The target is a bacterial thioesterase of the PaaI family, and the binder is a nanobody. The site combines the target's N-terminal strand, a helix with exposed hydrophobic side chains, and a second strand whose backbone is open to hydrogen bonding.

Target sequence: MRLLYLGDGEASFEAFPSRKFYNPQQRTHGGYAAALLDSAMGCAIFSRLGKESNFGTIELKVNFVRGIFAETGRLTCTGKVIHFGRRIQTAEARIIDAAGKLYAHGSGTFMVYNE

Starting nanobody: QVKLEESGGGLVQAGRSLRLSCAASEHLFDFFANGWFRQAPGKERESVAVIYDDDDSTSYADSVKGRFTISRDNAKKTLYLQMNSLKPEDTAVYYCAALRPRSIYRASWGQGTQVTVSS

The predicted pose of the binder on its target:
């Protein structure tokens, strides 16, 4: 996964799927998309933090729109903060290809533990 | 608890260069993302430069591209920001920050170092 942008409540990553992430049906495991989305959202939240913080995902919803295969090629995963509260943050993210096709999207709820 | 400590700030004339350092405590093992943020008087804090641990890919604010370079020395546990061709608009408190994903996300922030660029 390669960083494209991180700042101001947004993070974007470039990723190339591979067969090592396949499930038994020979397509990328749903956990692959979920991990990309969660990482982009977590980094987007990080960009808004200004002090020592421990935070974690308490809810992650993923919509799988298109199958991801090794042949899919370059994907861009972009996460954006929706709500940035003192204790609770929400974010959304999406995975698209170079043609703008949507592969997955989702939202997450995150909580700060050390306040 | 992870500690981040910035140094290298100061007063400098426009057009000159400055190098910021951020030392991490010996308790750091790996960072997911490491970066420099800044806050000018009366303005919101903004991302300046970030380096991603996975492949050392970087991201820069448009206002600093071509002038600032982020780098790190893992053996010294130190993050750097080389700031060339400084402008008065670069005047701000500069913060070092790091994000580490273990079982939860852990974000660490330094106390900040002042950079003042005079015309």
């Amino acid at each position: 996964m390669r960083l494209l942008y991180l700042g101001d409540g947004e993070a974007s990553f470039e990723a190339f799927p591979s067969r090592k992430f396949y499930n038994p049906q020979q397509r990328t495991h749903g956990g692959y998309a979920a991990a990309l989305l969660d990482s982009a959202m977590g980094c987007a939240i990080f960009s808004r933090l200004g002090k020592e913080s421990n935070f974690g995902t308490i809810e992650l919803k993923v919509n799988f729109v298109r199958g991801i295969f090794a042949e899919t090629g370059r994907l861009t995963c972009t996460g954006k903060v929706i709500h940035f509260g003192r204790r609770i943050q929400t974010a959304e993210a999406r995975i698209i290809d170079a043609a703008g096709k949507l592969y997955a999207h989702g939202s997450g709820t995150f909580m700060v533990y050390n306040e | 608890q992870v500690k981040l400590e910035e140094s290298g700030g100061g007063l400098v004339q426009a057009g000159r260069s400055l190098r910021l350092s951020c030392a991490a405590s010996e308790h750091l093992f790996d960072f997911f993302a490491n970066g420099w943020f800044r806050q000018a008087p009366g303005k919101e804090r903004e991302s300046v430069a970030v380096i991603y641990d996975d492949d050392d890919s970087t991201s820069y604010a448009d206002s600093v591209k071509g002038r600032f370079t982020i780098s790190r020395d893992n053996a010294k546990k130190t993050l750097y920001l080389q700031m060339n061709s400084l402008k008065p608009e670069d005047t701000a408190v500069y913060y070092c920050a790091a994000l580490r994903p273990r079982s939860i996300y852990r974000a660490s922030w330094g106390q900040g170092t002042q950079v003042t660029v005079s015309s």

Residues are numbered sequentially along each chain, without an antibody numbering scheme, and belong to the nanobody unless assigned to the target. All structures and binding effects here were computed and would need testing by experiment.

The first variant changed Ala107 to His in CDR3. The alanine lay against the target's Phe46 and formed a backbone-to-backbone hydrogen bond with its Ser53. The substitution was predicted to be strongly deleterious. No reliable binding mode emerged, perhaps because an imidazole ring is hard to accommodate where the two backbones meet.

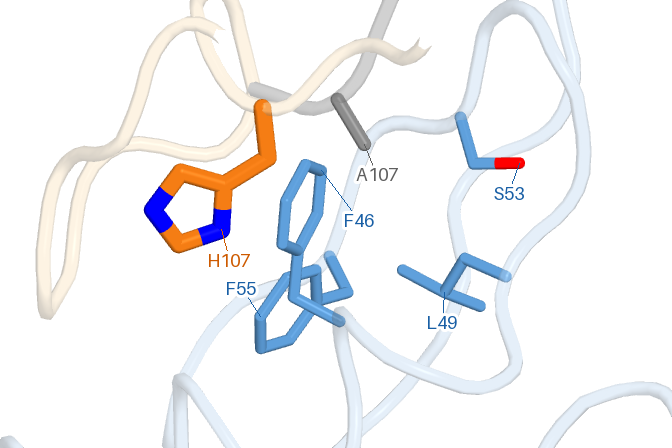
Ala107 to His near the target's Phe46 and Ser53, with the old side chain gray, the new one orange and target residues blue. Here and below, any dashes link polar atoms that lie close in one sampled model; the discussion ignores those that don't recur across predictions.

Ala97, which also rested on the target's Phe46, was changed to Trp. The predicted effect was deleterious, and the complex could not be modelled with confidence. The indole probably needed more room than the helix surface allowed.

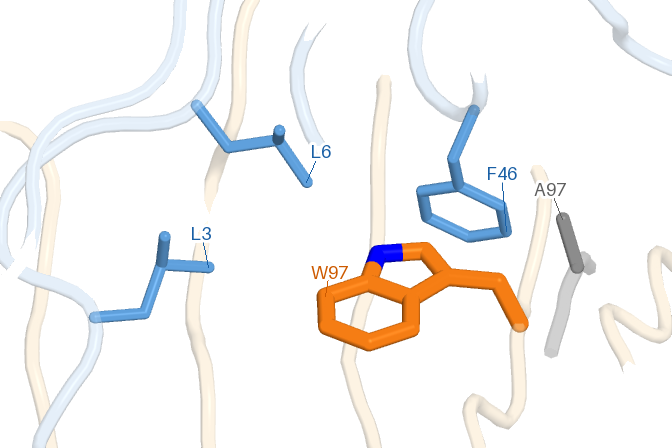
Ala97 to Trp beside the target's Leu3, Leu6 and Phe46.

The next variant combined Ser59 to Glu, Tyr105 to Trp and Arg106 to Ser. Ser59 hydrogen-bonded to the target's N-terminal strand, and Arg106 grazed its Ser53 and Asn54. Tyr105 hydrogen-bonded to the target's Asp38, packed against its Gly42 and Phe55, and paired with the Phe55 backbone. Together the changes were predicted to be strongly deleterious. The binding mode became uncertain, possibly from disturbing two anchoring points at once.

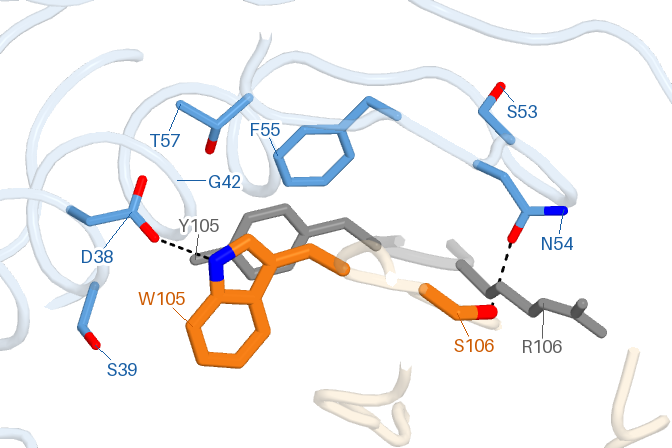
Tyr105 to Trp and Arg106 to Ser, with the target's Asp38, Gly42, Asn54 and Phe55.

In CDR2, Ser57 lay along the target's Arg2 and Leu3, hydrogen-bonding to the Leu3 backbone. Changing Ser57 to Leu was predicted to be deleterious. No dependable complex was obtained, suggesting that a small polar group suits this strand edge better than a branched hydrocarbon.

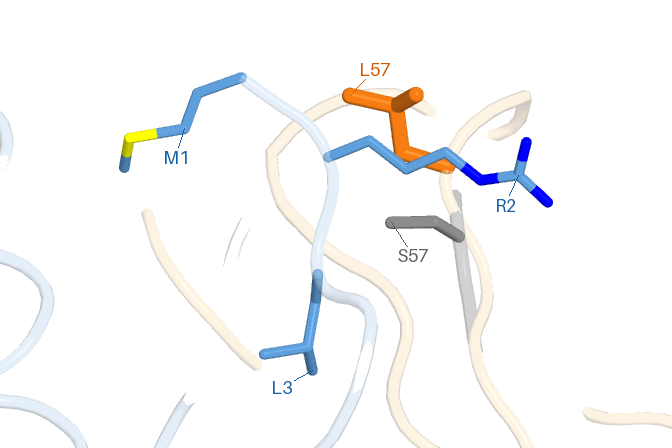
Ser57 to Leu alongside the target's Met1, Arg2 and Leu3.

The neighbouring Thr58 only brushed the target's Leu3. Thr58 to Ala was predicted to be beneficial, and this variant became the best design so far. Alanine made the same marginal contact, so the interface offers no clear explanation.

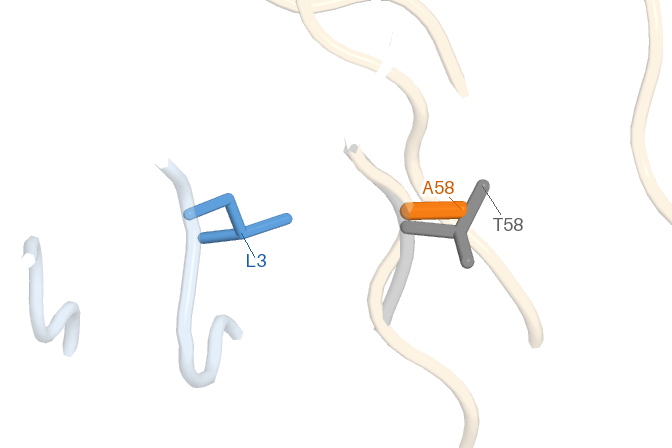
Thr58 to Ala near the target's Leu3.

Asp54 to Glu, Ile104 to Val and Tyr105 to Phe were then introduced together. Asp54 hydrogen-bonded to the target's Met1 backbone, Ile104 touched its Asn54, Gly56 and Tyr113, and Tyr105 bonded to its Asp38. The combination was predicted to be deleterious. Glu54 kept its bond, while Phe105 exchanged the bonds to Asp38 for packing that extended to the target's Phe110. Val104 scarcely reached the target. Lost packing may have mattered, but no substitution was isolated.

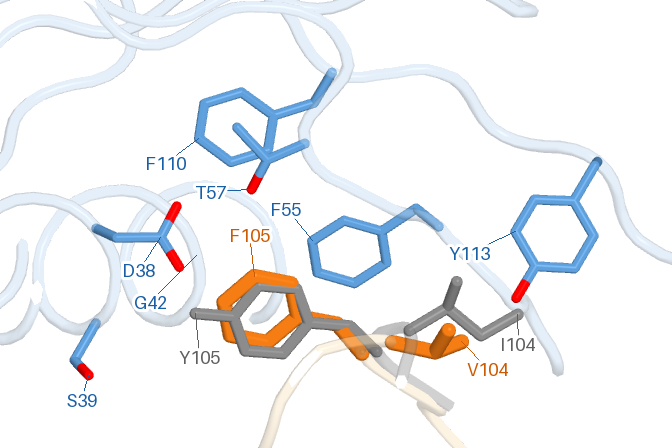
Tyr105 to Phe and Ile104 to Val, with the target's Asp38, Phe55, Phe110 and Tyr113.

Another variant joined Ala33 to Val, Tyr52 to Met, Pro101 to Ile and Tyr105 to Phe. Ala33 just reached the target's Phe46, Tyr52 packed against its Leu3 and Phe13, Pro101 had no lasting contact, and Tyr105 held its Asp38. The set was predicted to be strongly beneficial and was carried forward. Val33 now engaged the target's Leu6 and Phe46, Met52 added its Met1 and Arg2, and Ile101 skimmed its Ser39. Phe105 again reached the target's Phe110. Broader hydrophobic packing is a plausible cause, although the credit belongs to the group.

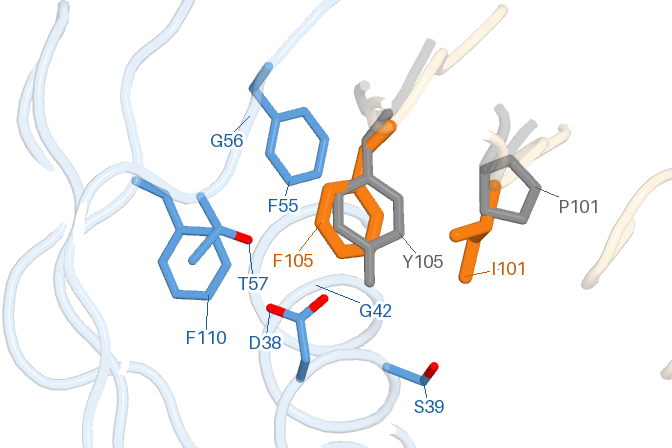
Tyr105 to Phe and Pro101 to Ile, with the target's Asp38, Ser39, Phe55 and Phe110.

Phe32 to Tyr came next, with Val50 to Ile, Asp54 to Thr and Arg106 to Tyr. On the target, Phe32 touched Met1, Phe13 and Cys43, Val50 touched Leu3 and Leu6, Asp54 bonded to Met1, and Arg106 brushed Ser53 and Asn54. A deleterious effect was predicted. Tyr32 kept the ring's contacts and Tyr106 settled against the target's Asn54, but Ile50 lost Leu6 and Thr54 lost the hydrogen bond. A looser hold on the N-terminal segment may have been responsible.

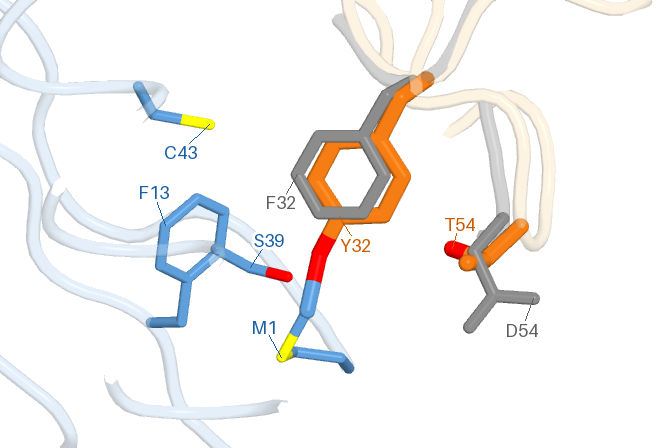
Phe32 to Tyr and Asp54 to Thr, with the target's Met1, Phe13 and Cys43.

Val50 to Ile was also combined with Ser57 to Gly, Ala58 to Pro and Leu99 to Gln. The first three positions lined the target's N-terminal strand, while Leu99 nestled among its Cys43, Phe46 and Phe55. This variant was predicted to be strongly deleterious and had no convincing binding mode. A polar amide in that hydrophobic cluster could be costly, as could glycine and proline reshaping CDR2.

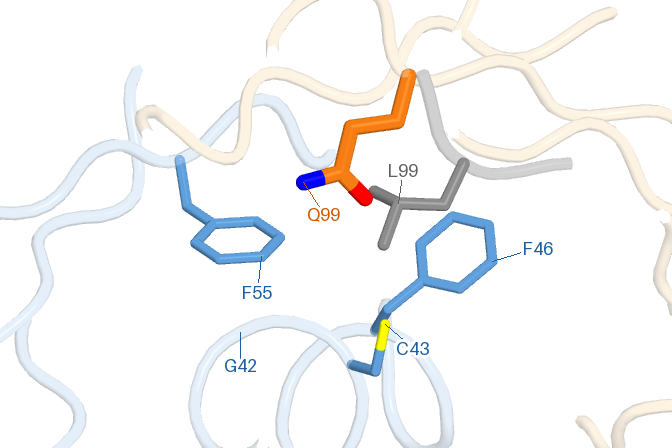
Leu99 to Gln among the target's Cys43, Phe46 and Phe55.

A further variant carried Phe32 to Ala, Ile51 to Thr, Asp54 to Asn and Ala107 to Leu. Phe32 and Asp54 both engaged the target's Met1, Ile51 grazed its Leu3, and Ala107 met its Phe46 and Ser53. The changes were predicted to be highly deleterious. Leu107 kept the backbone pairing and added the target's Leu49, but Ala32 and Thr51 made no stable contact, and Asn54 lost the hydrogen bond. Removing the aromatic ring at position 32 probably contributed.

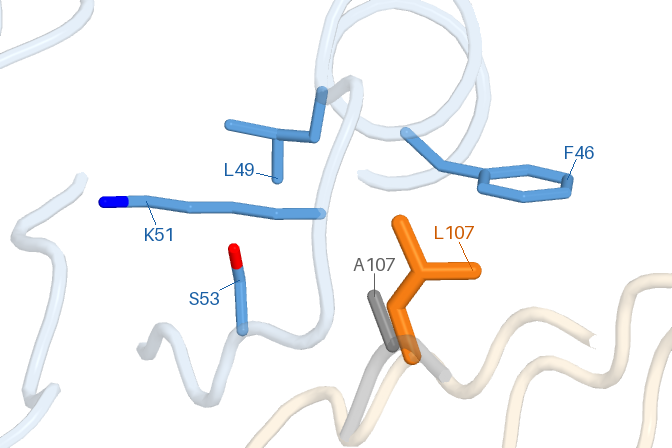
Ala107 to Leu, with the target's Phe46, Leu49 and Ser53.

Phe32 to Tyr returned alongside Ser57 to Tyr, Ser59 to Glu and Ala98 to Phe. Phe32 lay against the target's Met1, Phe13 and Cys43, the serines bonded to its Leu3 and Leu4 backbone, and Ala98 skimmed its Phe46. The predicted result was deleterious. Both serine bonds vanished, Tyr32 lost Phe13, and Phe98 added no packing. A new salt bridge from Asp55 to the target's Arg2 apparently could not compensate.

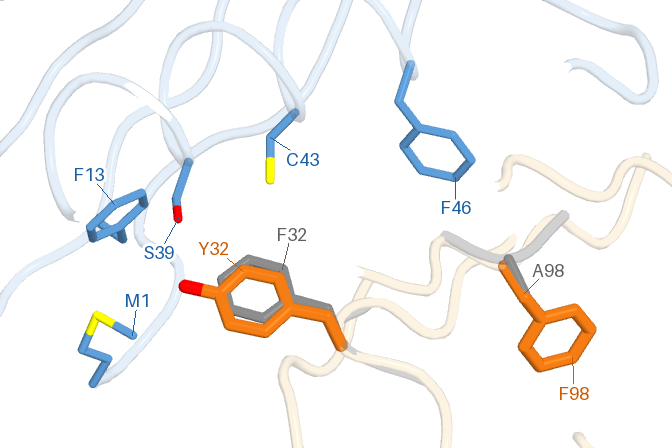
Phe32 to Tyr and Ala98 to Phe, with the target's Met1, Phe13, Cys43 and Phe46.

Phe29 to Ser and Asn34 to Thr, at positions without persistent target contact, were combined with Ile104 to Val. The isoleucine had touched the target's Asn54, Gly56 and Tyr113. This set was predicted to be beneficial and became the best design so far. Ser29 and Thr34 stayed clear of the interface, Val104 retained only Tyr113, and Arg106 gained a hydrogen bond to the target's Asn54. The loops may have settled more favorably, but the contacts leave the cause open.

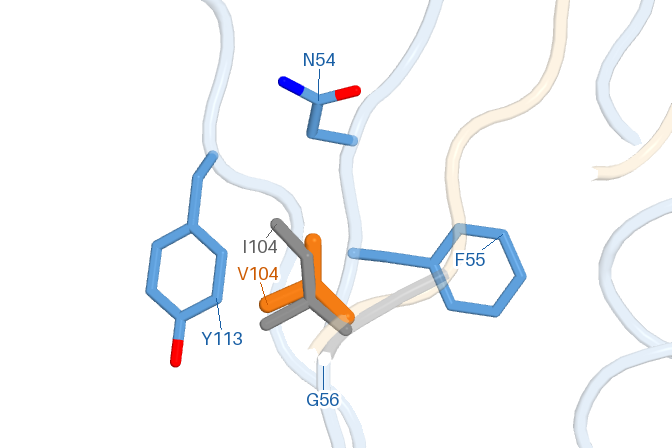
Ile104 to Val near the target's Asn54, Gly56 and Tyr113.

Asp54, still bonded to the target's Met1 backbone, was changed to Ser. The substitution was predicted to be essentially neutral and was not kept. Serine preserved the bond, although Arg106 lost its own to the target's Asn54. A negative charge therefore seemed unnecessary here.

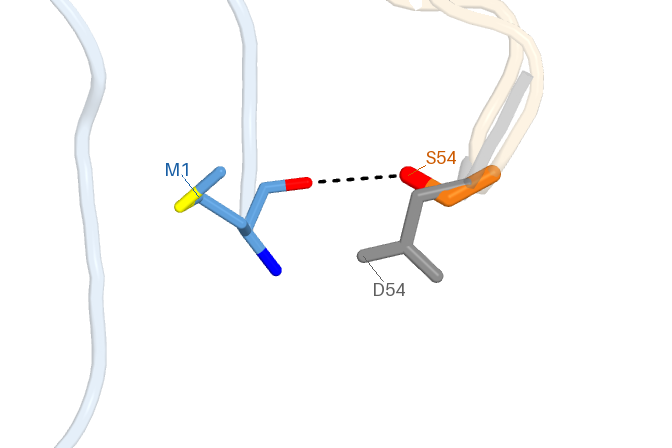
Asp54 to Ser beside the target's Met1.

Phe32 to Trp enlarged the ring that packed against the target's Met1, Phe13 and Cys43. It was predicted to be deleterious. Tryptophan additionally reached the target's Ser39, but Val33 lost its packing, Asp54 lost its hydrogen bond, and Glu44 approached the target's like-charged Asp8. The larger ring probably displaced its neighbours.

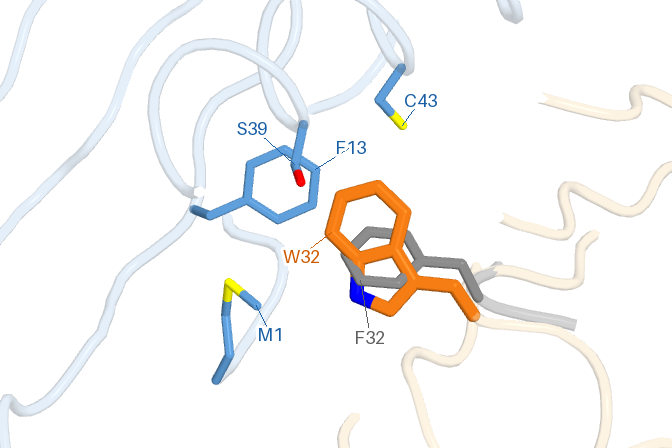
Phe32 to Trp among the target's Met1, Phe13, Ser39 and Cys43.

Val50 to Asp, Met52 to Ile and Ala107 to Ser were tested together. Val50 covered the target's Leu3 and Leu6, Met52 spanned its first three residues and Phe13, and Ala107 met its Phe46 and Ser53. Their joint effect was predicted to be deleterious. Ser107 gained a bond to the target's Lys51 backbone, but Ile52 lost Arg2, and Asp50 placed a carboxylate against the two leucines. Burying that charge was a likely penalty.

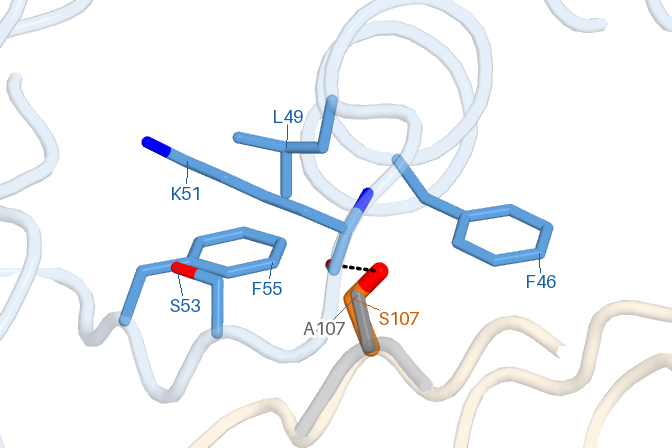
Ala107 to Ser, with the target's Phe46, Lys51 and Ser53.

Ala97 to Tyr replaced the methyl group resting on the target's Phe46. The prediction was strongly deleterious. Tyrosine reached the target's Leu6 and Phe46, but Val33 lost both and Phe37 lost Phe46. As with tryptophan, a large ring here appeared to crowd the interface.

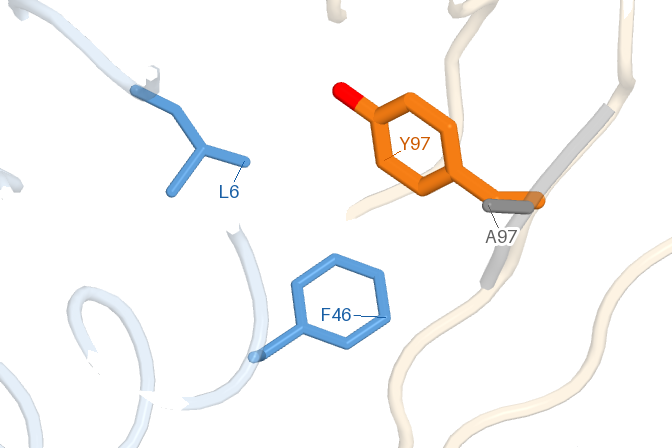
Ala97 to Tyr beside the target's Leu6 and Phe46.

The best design overall carried Phe29 to Ser, Ala33 to Val, Asn34 to Thr, Tyr52 to Met, Thr58 to Ala, Pro101 to Ile, Ile104 to Val and Tyr105 to Phe. Its interface was modelled with confidence, and it was predicted to bind far better than the starting nanobody.

Final sequence: QVKLEESGGGLVQAGRSLRLSCAASEHLSDFFVTGWFRQAPGKERESVAVIMDDDDSASYADSVKGRFTISRDNAKKTLYLQMNSLKPEDTAVYYCAALRIRSVFRASWGQGTQVTVSS

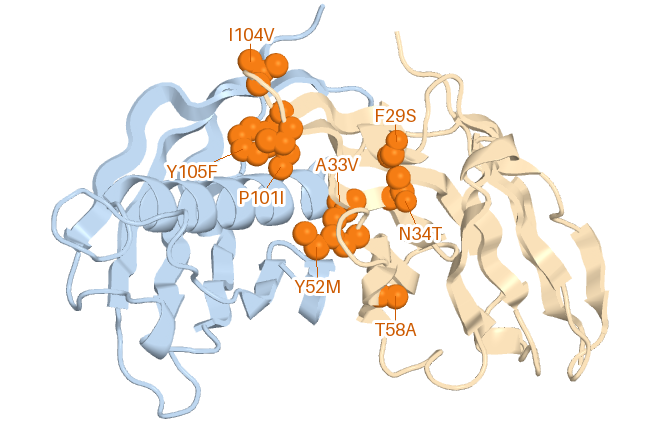
The final complex, with the target pale blue, the nanobody pale orange and the changed side chains as orange spheres.

The predictions favor a closely fitted hydrophobic surface around the target's Phe46, supplied by Val33, Phe37, Leu99 and alanines at 97 and 107. They favor phenylalanine at 32, and nonpolar Val50 and Met52 against the target's Leu3. Phe105 packs near the target's Phe55 and Phe110, though its individual benefit was never isolated. Around this core, the preferred designs keep serines at 57 and 59 bonded to the N-terminal strand, Asp or Ser at 54, and the backbones of 105 and 107 paired with the target's Phe55 and Ser53. The computed results argue against large rings at 97, histidine at 107, tryptophan at 32 and leucine at 57. Less directly, because other substitutions accompanied them, they also discourage charged or polar side chains at 50 and 99 and removal of the ring at 32.